# An antibody against the strand face of a DUF4286 protein

A phenylalanine on a β-strand marks the centre of this site, where both antibody chains meet. The target is a DUF4286 domain-containing protein from Bacteroidales, and the binder is an antibody Fv, numbered sequentially along each chain.

Target: MLIFNITYLVSDKVRAPWLTWVREQHIPFMLNSNYFTQPQLARVITSAEQEGTSFSVQFRVEDMRTLKLWNQEFSAEFKEECSRQFGSEVVFFTTVLDLIDHN

Starting Fv: VH: EVQLVESGPGLVKPSETLSLTCTVSRFSGSSFIVTWIRQPPGKGLEWIGGILSSGRTFYSSWAKSRVTISVDTSKNQFSLKLSSVTAADTAVYYCARASDENGGTIFALDLWGQGTLVTVSS VL: DIQMTQSPSSLSASVGDRVTITCQSIKSAIEMALGWYQQKPGKAPKLLIYEMFFLQSGVPSRFSGSGSGTDFTLTISSLQPEDFATYYCAGFDIDSQTGTFGQGTKVEIK

Co-folded model of the target and the binder:
Amino acid sequence: MLIFNITYLVSDKVRAPWLTWVREQHIPFMLNSNYFTQPQLARVITSAEQEGTSFSVQFRVEDMRTLKLWNQEFSAEFKEECSRQFGSEVVFFTTVLDLIDHN
Amino acid sequence: EVQLVESGPGLVKPSETLSLTCTVSRFSGSSFIVTWIRQPPGKGLEWIGGILSSGRTFYSSWAKSRVTISVDTSKNQFSLKLSSVTAADTAVYYCARASDENGGTIFALDLWGQGTLVTVSS
Amino acid sequence: DIQMTQSPSSLSASVGDRVTITCQSIKSAIEMALGWYQQKPGKAPKLLIYEMFFLQSGVPSRFSGSGSGTDFTLTISSLQPEDFATYYCAGFDIDSQTGTFGQGTKVEIK
């Protein structure tokens, strides 16, 4: 079981509409692929004063093969929707965590 | 279809300011970061810094005191200025960005200019 | 800035060989966006792998990326003559907000 994390850097200008988009469009889009479960949205706490806010959107996914299938099938659509809505006001990268402990 | 072209003087004298321009042949609404990279002859790639369309800049630690990166959206141009050059600044200079296919990603540099050689010589 | 160390600095291999190039971060407490680039003589670099695992569009499937902890790996499963090039890892660290390139690995075909 893996955690797929998307770290977003979101400018102050688009923070409110991005939070609406992530809740109402992005998370449902990810869940509707049937590859992901257990969405979590969190604000990343940083030590430095900087423009914008970082957010973490996390999902559970079974394994790396499943994640690569999702990437091949859906990531282009996700990137296009984010880019069209927000342009350079939102940038992101993804990471993968191995889920060691879960209750 | 989208192309990046670096331009500027090929020869710069020591202690002067190196000034380069990255021209985007067609401005795309999905450009997220323009990044400057250099490569001394026969050496590896060195990240200099980058700029978001919002005007926010990122610099390597050595670049913070010497480099200014800027954008002129009216001309589809991104600029690099490097002050107080020495022979160590002789390199091929590249600009790069993410294409629309990788829109939104912070470090997927799939579009590169051809590069321009800048020689620092007295 | 995060320092990225590649190994080996160069290698020679035969067509059909499995080739592995490793990249290490000296300061690995922080997650970062990681990519792999190929550069042929006289050309600009070309993106192969983005975000450690994902194959860039148009890149042959013999290229793959993997990683664990501070160690990141580019693998060429069956080396081809056109794979003669120098390979670079590159990362962007979210805490320092800086990018960096590894030193490069030159791959020569026997």
């Amino acid at each position: 079981m893996l955690i797929f994390n998307i770290t977003y850097l979101v400018s102050d200008k688009v923070r409110a509409p991005w939070l609406t988009w992530v809740r109402e469009q992005h998370i449902p889009f990810m869940l509707n692929s049937n590859y992901f479960t257990q969405p979590q949205l969190a604000r990343v706490i940083t030590s430095a004063e900087q423009e914008g806010t970082s957010f973490s959107v996390q999902f559970r996914v079974e394994d790396m093969r499943t994640l690569k299938l999702w990437n091949q099938e859906f990531s282009a659509e996700f990137k296009e929707e984010c880019s069209r809505q927000f342009g350079s006001e939102v940038v992101f990268f993804t990471t993968v965590l191995d889920l060691i402990d879960h209750n | 279809e989208v192309q990046l072209v670096e331009s500027g003087p090929g020869l710069v004298k020591p202690s002067e300011t190196l000034s380069l321009t990255c021209t985007v042949s067609r401005f795309s609404g999905s450009s997220f970061i323009v990044t400057w990279i250099r490569q001394p002859p026969g050496k590896g790639l060195e990240w200099i810094g980058g700029i978001l369309s919002s005007g926010r800049t990122f610099y390597s630690s050595w670049a913070k005191s010497r480099v200014t990166i800027s954008v002129d959206t009216s001309k589809n141009q991104f600029s690099l200025k490097l002050s107080s050059v020495t022979a160590a600044d002789t390199a091929v200079y590249y600009c790069a960005r993410a294409s629309d296919e990788n829109g939104g990603t912070i470090f997927a540099l799939d579009l590169w200019g051809q590069g321009t050689l800048v020689t620092v010589s007295s | 800035d995060i320092q990225m160390t590649q190994s080996p600095s160069s290698l020679s291999a035969s067509v059909g060989d499995r080739v592995t190039i490793t990249c290490q971060s000296i300061k690995s407490a922080i997650e970062m966006a990681l990519g792999w680039y190929q550069q042929k003589p006289g050309k600009a670099p070309k993106l192969l792998i983005y975000e450690m695992f994902f194959l860039q569009s148009g890149v042959p499937s013999r290229f793959s990326g993997s990683g664990s902890g501070t160690d990141f790996t580019l693998t060429i499963s069956s080396l081809q003559p056109e794979d003669f090039a120098t390979y670079y890892c590159a990362g962007f660290d979210i805490d320092s907000q800086t990018g960096t390139f590894g030193q490069g690995t030159k791959v020569e075909i026997k």

That phenylalanine is target F93, and heavy CDR3 pairs backbone to backbone with its neighbour F92. All structures and binding changes here are computed, and none is confirmed by measurement. Each variant is built on and compared with the reference, the best design so far.

## Heavy CDR3 and the light-chain loops

Problem: Would heavy G103P, in CDR3, be considered an affinity-maturing change?

Solution: Yes, it is predicted to mature affinity and becomes the reference. Glycine only grazes target K79 and F92, whereas proline rests against K79 and E80. Heavy S31 also gains hydrogen bonds to target S83 and G87. The ring probably adds surface while stiffening the loop.

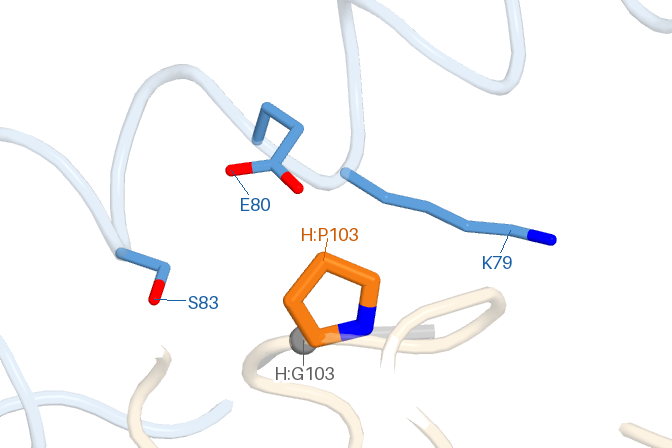
Heavy G103P near target K79, E80 and S83, with the old side chain gray, the new one orange and target residues blue. Each close-up shows one of several predicted models, with close polar atoms joined by dashes; the description keeps to bonds found in a majority of the models.

Problem: Verdict on light D95H, in CDR3?

Solution: Neutral in the prediction, so the reference stays. Aspartate touches target T46 and hydrogen-bonds to S47. Histidine trades these contacts for a bond from its backbone to target Q50.

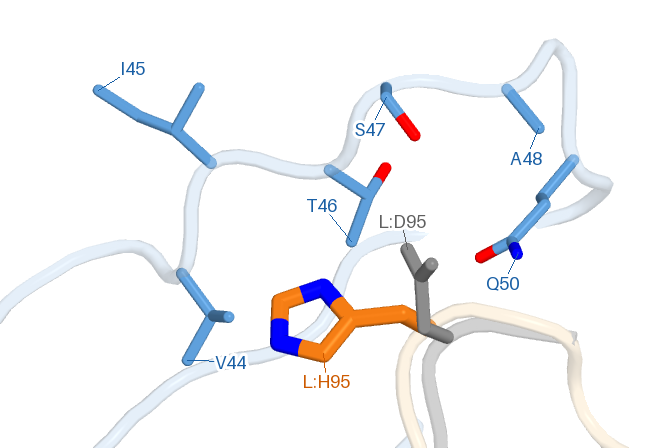
Light D95H beside target T46, S47 and Q50.

Problem: Any binding benefit from light D95L?

Solution: No predicted benefit or harm, and it is not kept. Leucine makes the same trade as histidine despite being nonpolar, suggesting that this side chain matters little.

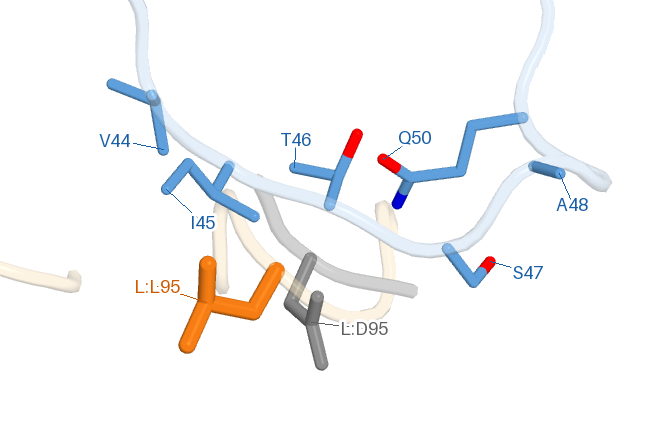
Light D95L beside target T46, S47 and Q50.

Problem: Would heavy N102Q (CDR3) with light E51L (CDR2) mature affinity?

Solution: No, the pair erodes predicted affinity and is dropped. Glutamine loses asparagine's hydrogen bond to target K79. Leucine still touches target F93 but cannot reproduce glutamate's hydrogen bonds to T94. Either loss could be responsible.

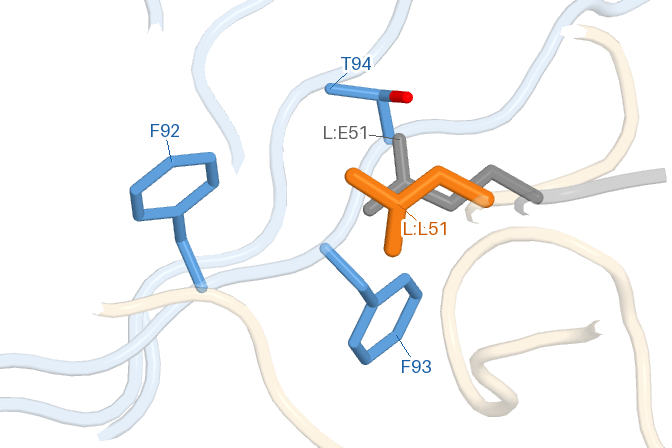
Light E51L against target F92, F93 and T94.

Problem: Verdict on heavy T105R (CDR3) with light E31H (CDR1)?

Solution: Beneficial as modelled, and both enter the reference. Arginine lies against target F92 as threonine did, and histidine, like glutamate, only brushes F93. Target K79 exchanges hydrogen bonds with heavy N102 and light Y50 for one with the heavy E101 backbone. Arginine may suit the aromatic ring, but the contacts neither explain the gain nor single out a mutation.

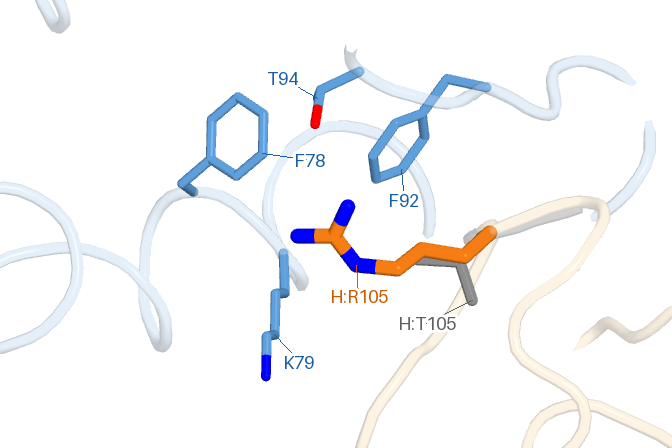
Heavy T105R near target F78, K79, F92 and T94.

## The central strand and the Q50 loop

Problem: Any binding benefit from heavy I106L with light Q97R, both in CDR3 loops?

Solution: The prediction shows neither benefit nor harm, so neither is kept. Leucine preserves isoleucine's backbone pairing with target F92 and its packing against V91 and F93. Arginine retains glutamine's hold on target Q50 and reaches L9, E51 and G52, while heavy R56 loses its bond to the E51 backbone.

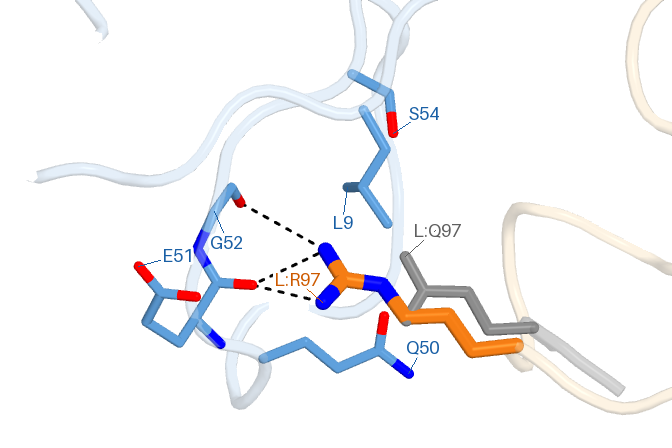
Light Q97R among target L9, Q50, E51 and G52.

Problem: Would heavy F58Y (CDR2) with heavy G104D (CDR3) count as affinity-maturing?

Solution: No, computed affinity falls, and the reference stands. Tyrosine meets target L9 as phenylalanine did. Aspartate keeps glycine's backbone bond to target F92 and adds contacts with S83 and V91. Burying a charge beside the strand may cost more than these repay, though the tyrosine could also be at fault.

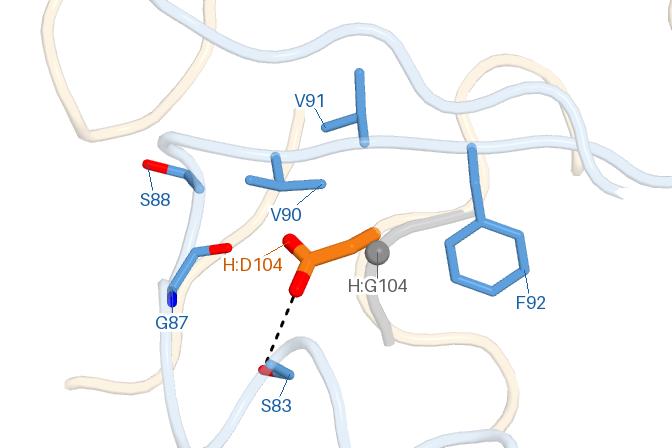
Heavy G104D near target S83, V91 and F92.

Problem: Verdict on light Q97R alone?

Solution: Predicted neutral, and not adopted. Arginine again extends beyond target Q50 to bond with the E51 and G52 backbone, while heavy R56 swaps its bond to E51's backbone for a salt bridge. Such polar contacts may merely replace bonds to water.

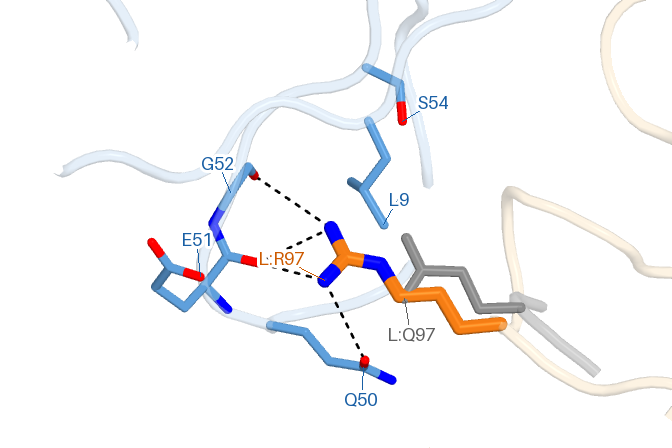
Light Q97R near target L9, Q50, E51 and G52.

Problem: Any binding benefit from heavy I106L alone?

Solution: No benefit and no harm are expected, so isoleucine stays. Leucine gives up packing against target F92 but keeps the backbone pairing and still covers V91 and F93. Either branched hydrophobe seems adequate.

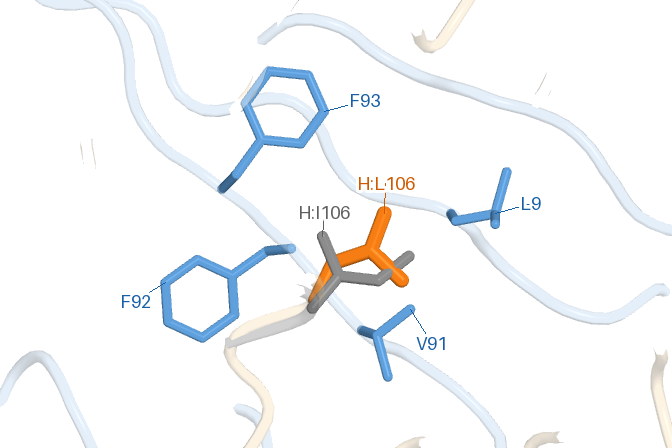
Heavy I106L against target V91, F92 and F93.

## Heavy CDR2 and CDR3

Problem: Would heavy R56M, in CDR2, be an affinity-maturing change?

Solution: Yes, predicted affinity rises, and this becomes the reference. Arginine offers a hydrogen bond to the target E51 backbone, whereas methionine nestles against L9, S11 and E51. Heavy S54 and T57 also gain hydrogen bonds to target S88 and E51, respectively. A flexible, uncharged side chain probably suits the greasy L9 surface better.

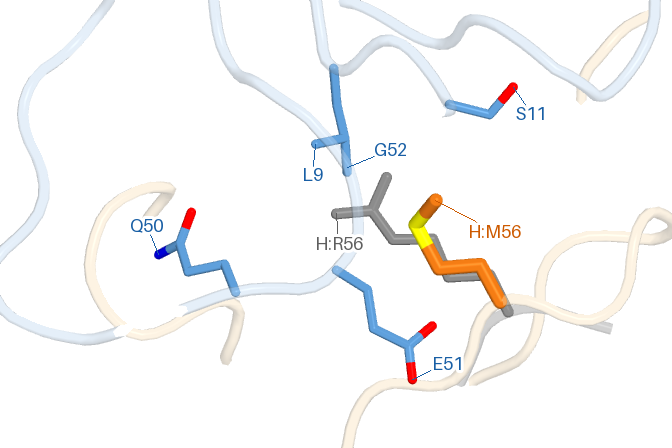
Heavy R56M beside target L9, S11 and E51.

Problem: Verdict on heavy I106L with light M32I (CDR1)?

Solution: Neutral by computation, so both are set aside. Leucine now also reaches target L9, again losing F92 packing while keeping the backbone pairing. At light 32, isoleucine skims target F93 and T95 just as methionine does.

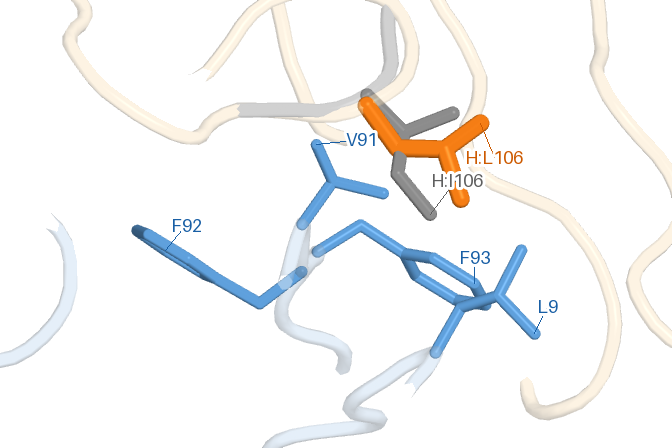
Heavy I106L among target L9, V91, F92 and F93.

Problem: Any binding benefit from heavy E101P, in CDR3?

Solution: None. It is a predicted liability and is discarded. The backbone bond to target K79 survives. Heavy T57 loses its bond to target E51, but the contacts offer no clear explanation. Proline may strain the loop here, or glutamate's charge may be missed near K79.

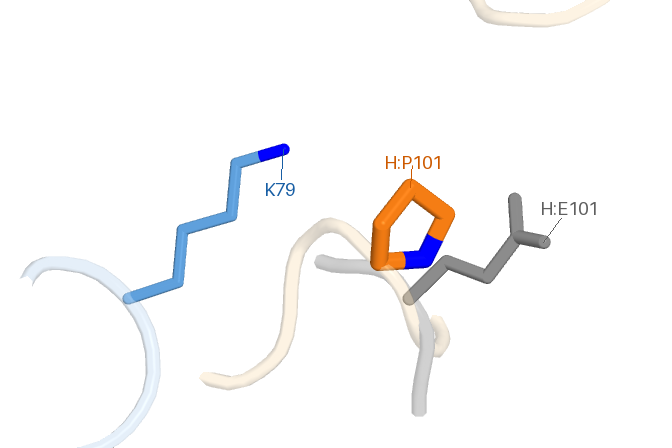
Heavy E101P beside target K79.

## The rim of the site

Problem: Would light A29Y (CDR1) with light F53Y (CDR2) mature affinity?

Solution: No, predicted affinity stays flat and the reference is unchanged. Alanine scarcely reaches target T95, while light Y29 covers T95 and V96 and bonds to the V96 backbone. Light Y53 keeps phenylalanine's contacts with target M64 and V96. The extra surface brings no net gain.

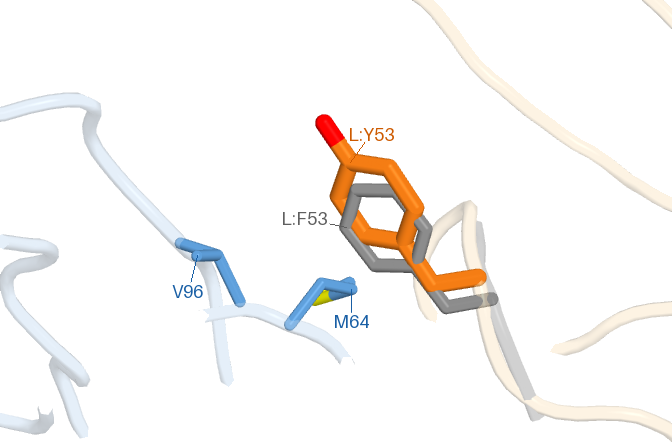
Light F53Y against target M64 and V96.

Problem: Verdict on heavy T57I (CDR2) with light D95T?

Solution: Neutral as modelled, and neither is retained. Isoleucine loses the backbone bond that heavy T57 makes to target E51. Light T95 gives up aspartate's bonds to target S47 but keeps the backbone link to Q50. Both lost interactions look dispensable.

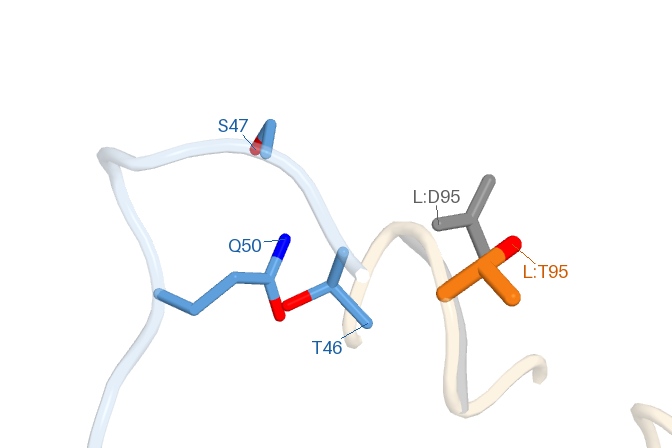
Light D95T near target T46, S47 and Q50.

Problem: Any binding benefit from light I30V, in CDR1?

Solution: Neither benefit nor harm is predicted, so the reference holds. The smaller valine still touches target L97, and its backbone gains a bond to T95. Isoleucine's extra carbon appears unnecessary.

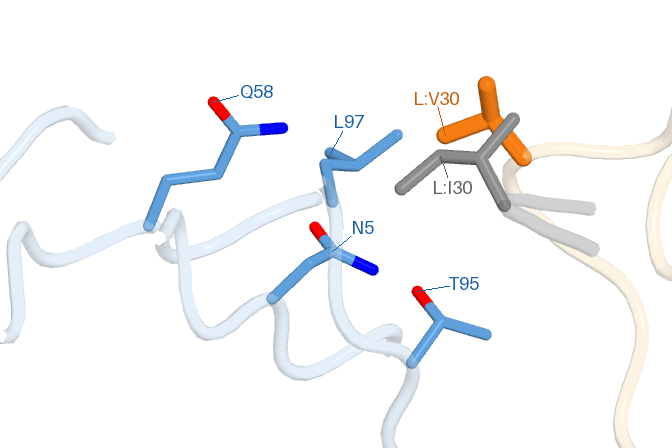
Light I30V near target N5, T95 and L97.

Problem: Would light Q97R mature affinity now that heavy M56 is present?

Solution: No, computed affinity stays level, and glutamine remains. Both side chains touch target Q50 and bond to the E51 backbone. Arginine adds contact with target L9, while heavy T57 loses its E51 bond. Removing the heavy-chain arginine does not appear to make this one useful.

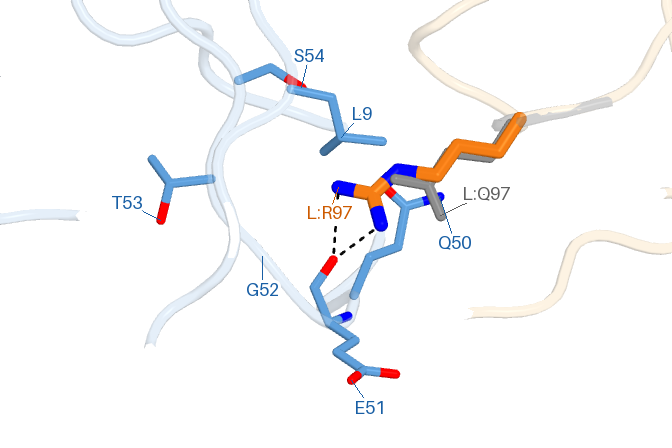
Light Q97R beside target L9, Q50 and E51.

Problem: Verdict on heavy S54N, in CDR2?

Solution: Predicted neutral, and not carried forward. Serine touches and hydrogen-bonds to target S88, whereas asparagine does the same with E89. Heavy M56 slips off target L9, and heavy T57 lets go of E51. The gains and losses seem to balance.

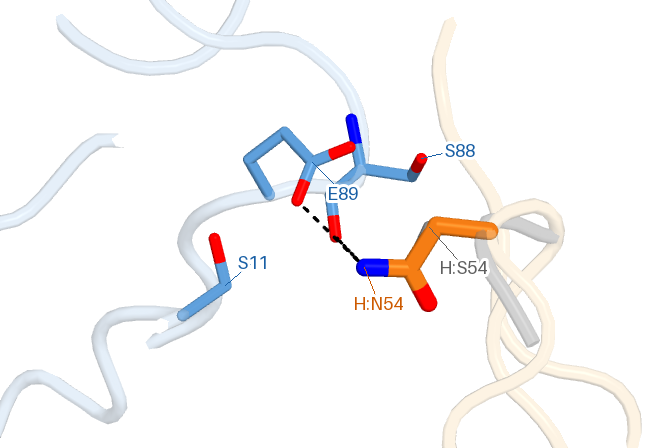
Heavy S54N near target S11, S88 and E89.

Problem: Any binding benefit from light F54W (CDR2) with light S96T (CDR3)?

Solution: Yes, a predicted benefit, and both join the reference. Phenylalanine contacts only target N71, while tryptophan's larger ring spans L67, K68 and N71 along a helix. Serine grazes target Q50, and threonine has no lasting contact. Tryptophan is the likelier source of the gain, though it is never tried alone.

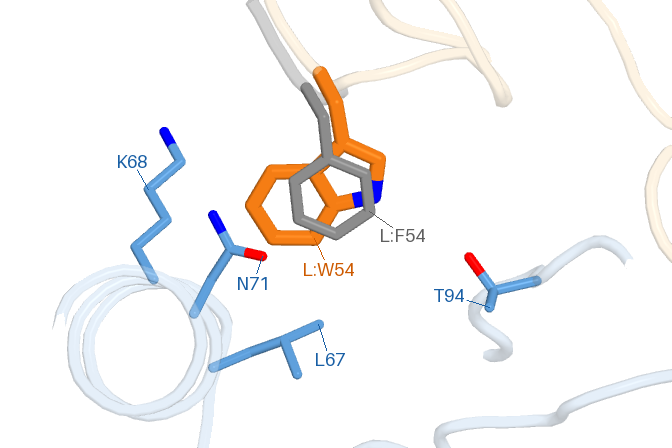
Light F54W against target L67, K68 and N71.

## The assembled interface

The best design carries heavy R56M, G103P and T105R with light E31H, F54W and S96T. It is predicted to bind far better than the starting Fv, and its interface is modelled with confidence.

Final Fv: VH: EVQLVESGPGLVKPSETLSLTCTVSRFSGSSFIVTWIRQPPGKGLEWIGGILSSGMTFYSSWAKSRVTISVDTSKNQFSLKLSSVTAADTAVYYCARASDENPGRIFALDLWGQGTLVTVSS VL: DIQMTQSPSSLSASVGDRVTITCQSIKSAIHMALGWYQQKPGKAPKLLIYEMFWLQSGVPSRFSGSGSGTDFTLTISSLQPEDFATYYCAGFDIDTQTGTFGQGTKVEIK

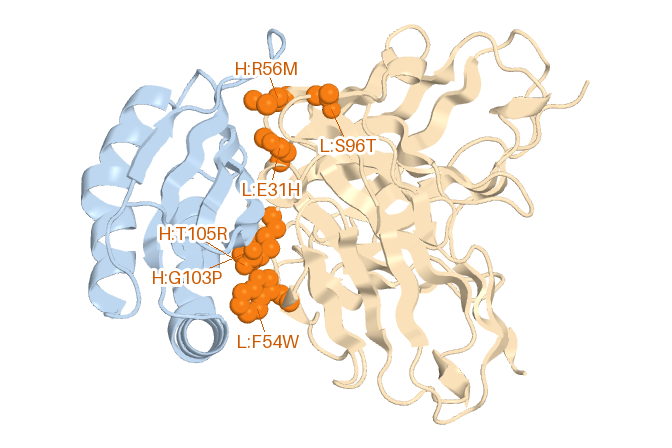
The final complex, with the target pale blue, the binder pale orange and side chains that differ from the start as orange spheres.

## What this target wants

At the centre, the predictions favor backbone pairing of heavy G104 and I106 with target F92, with isoleucine or leucine at heavy 106 covering V91 and F93. They favor proline at heavy 103 against target K79 and uncharged methionine at heavy 56 beside target L9. Light E51 supplies a polar partner for target T94, and light 53 an aromatic ring for M64 and V96. Tryptophan at light 54, on the target helix, and arginine at heavy 105, on F92, each belong to a favored pair, so their individual worth is uncertain.

The predictions disfavor proline at heavy 101, heavy N102Q with light E51L, and heavy F58Y with G104D. Keeping light E51 and heavy G104 is therefore the cautious choice. Light 95 tolerates varied side chains, and additional hydrogen bonds from light 97 to the target's Q50 loop bring no predicted gain.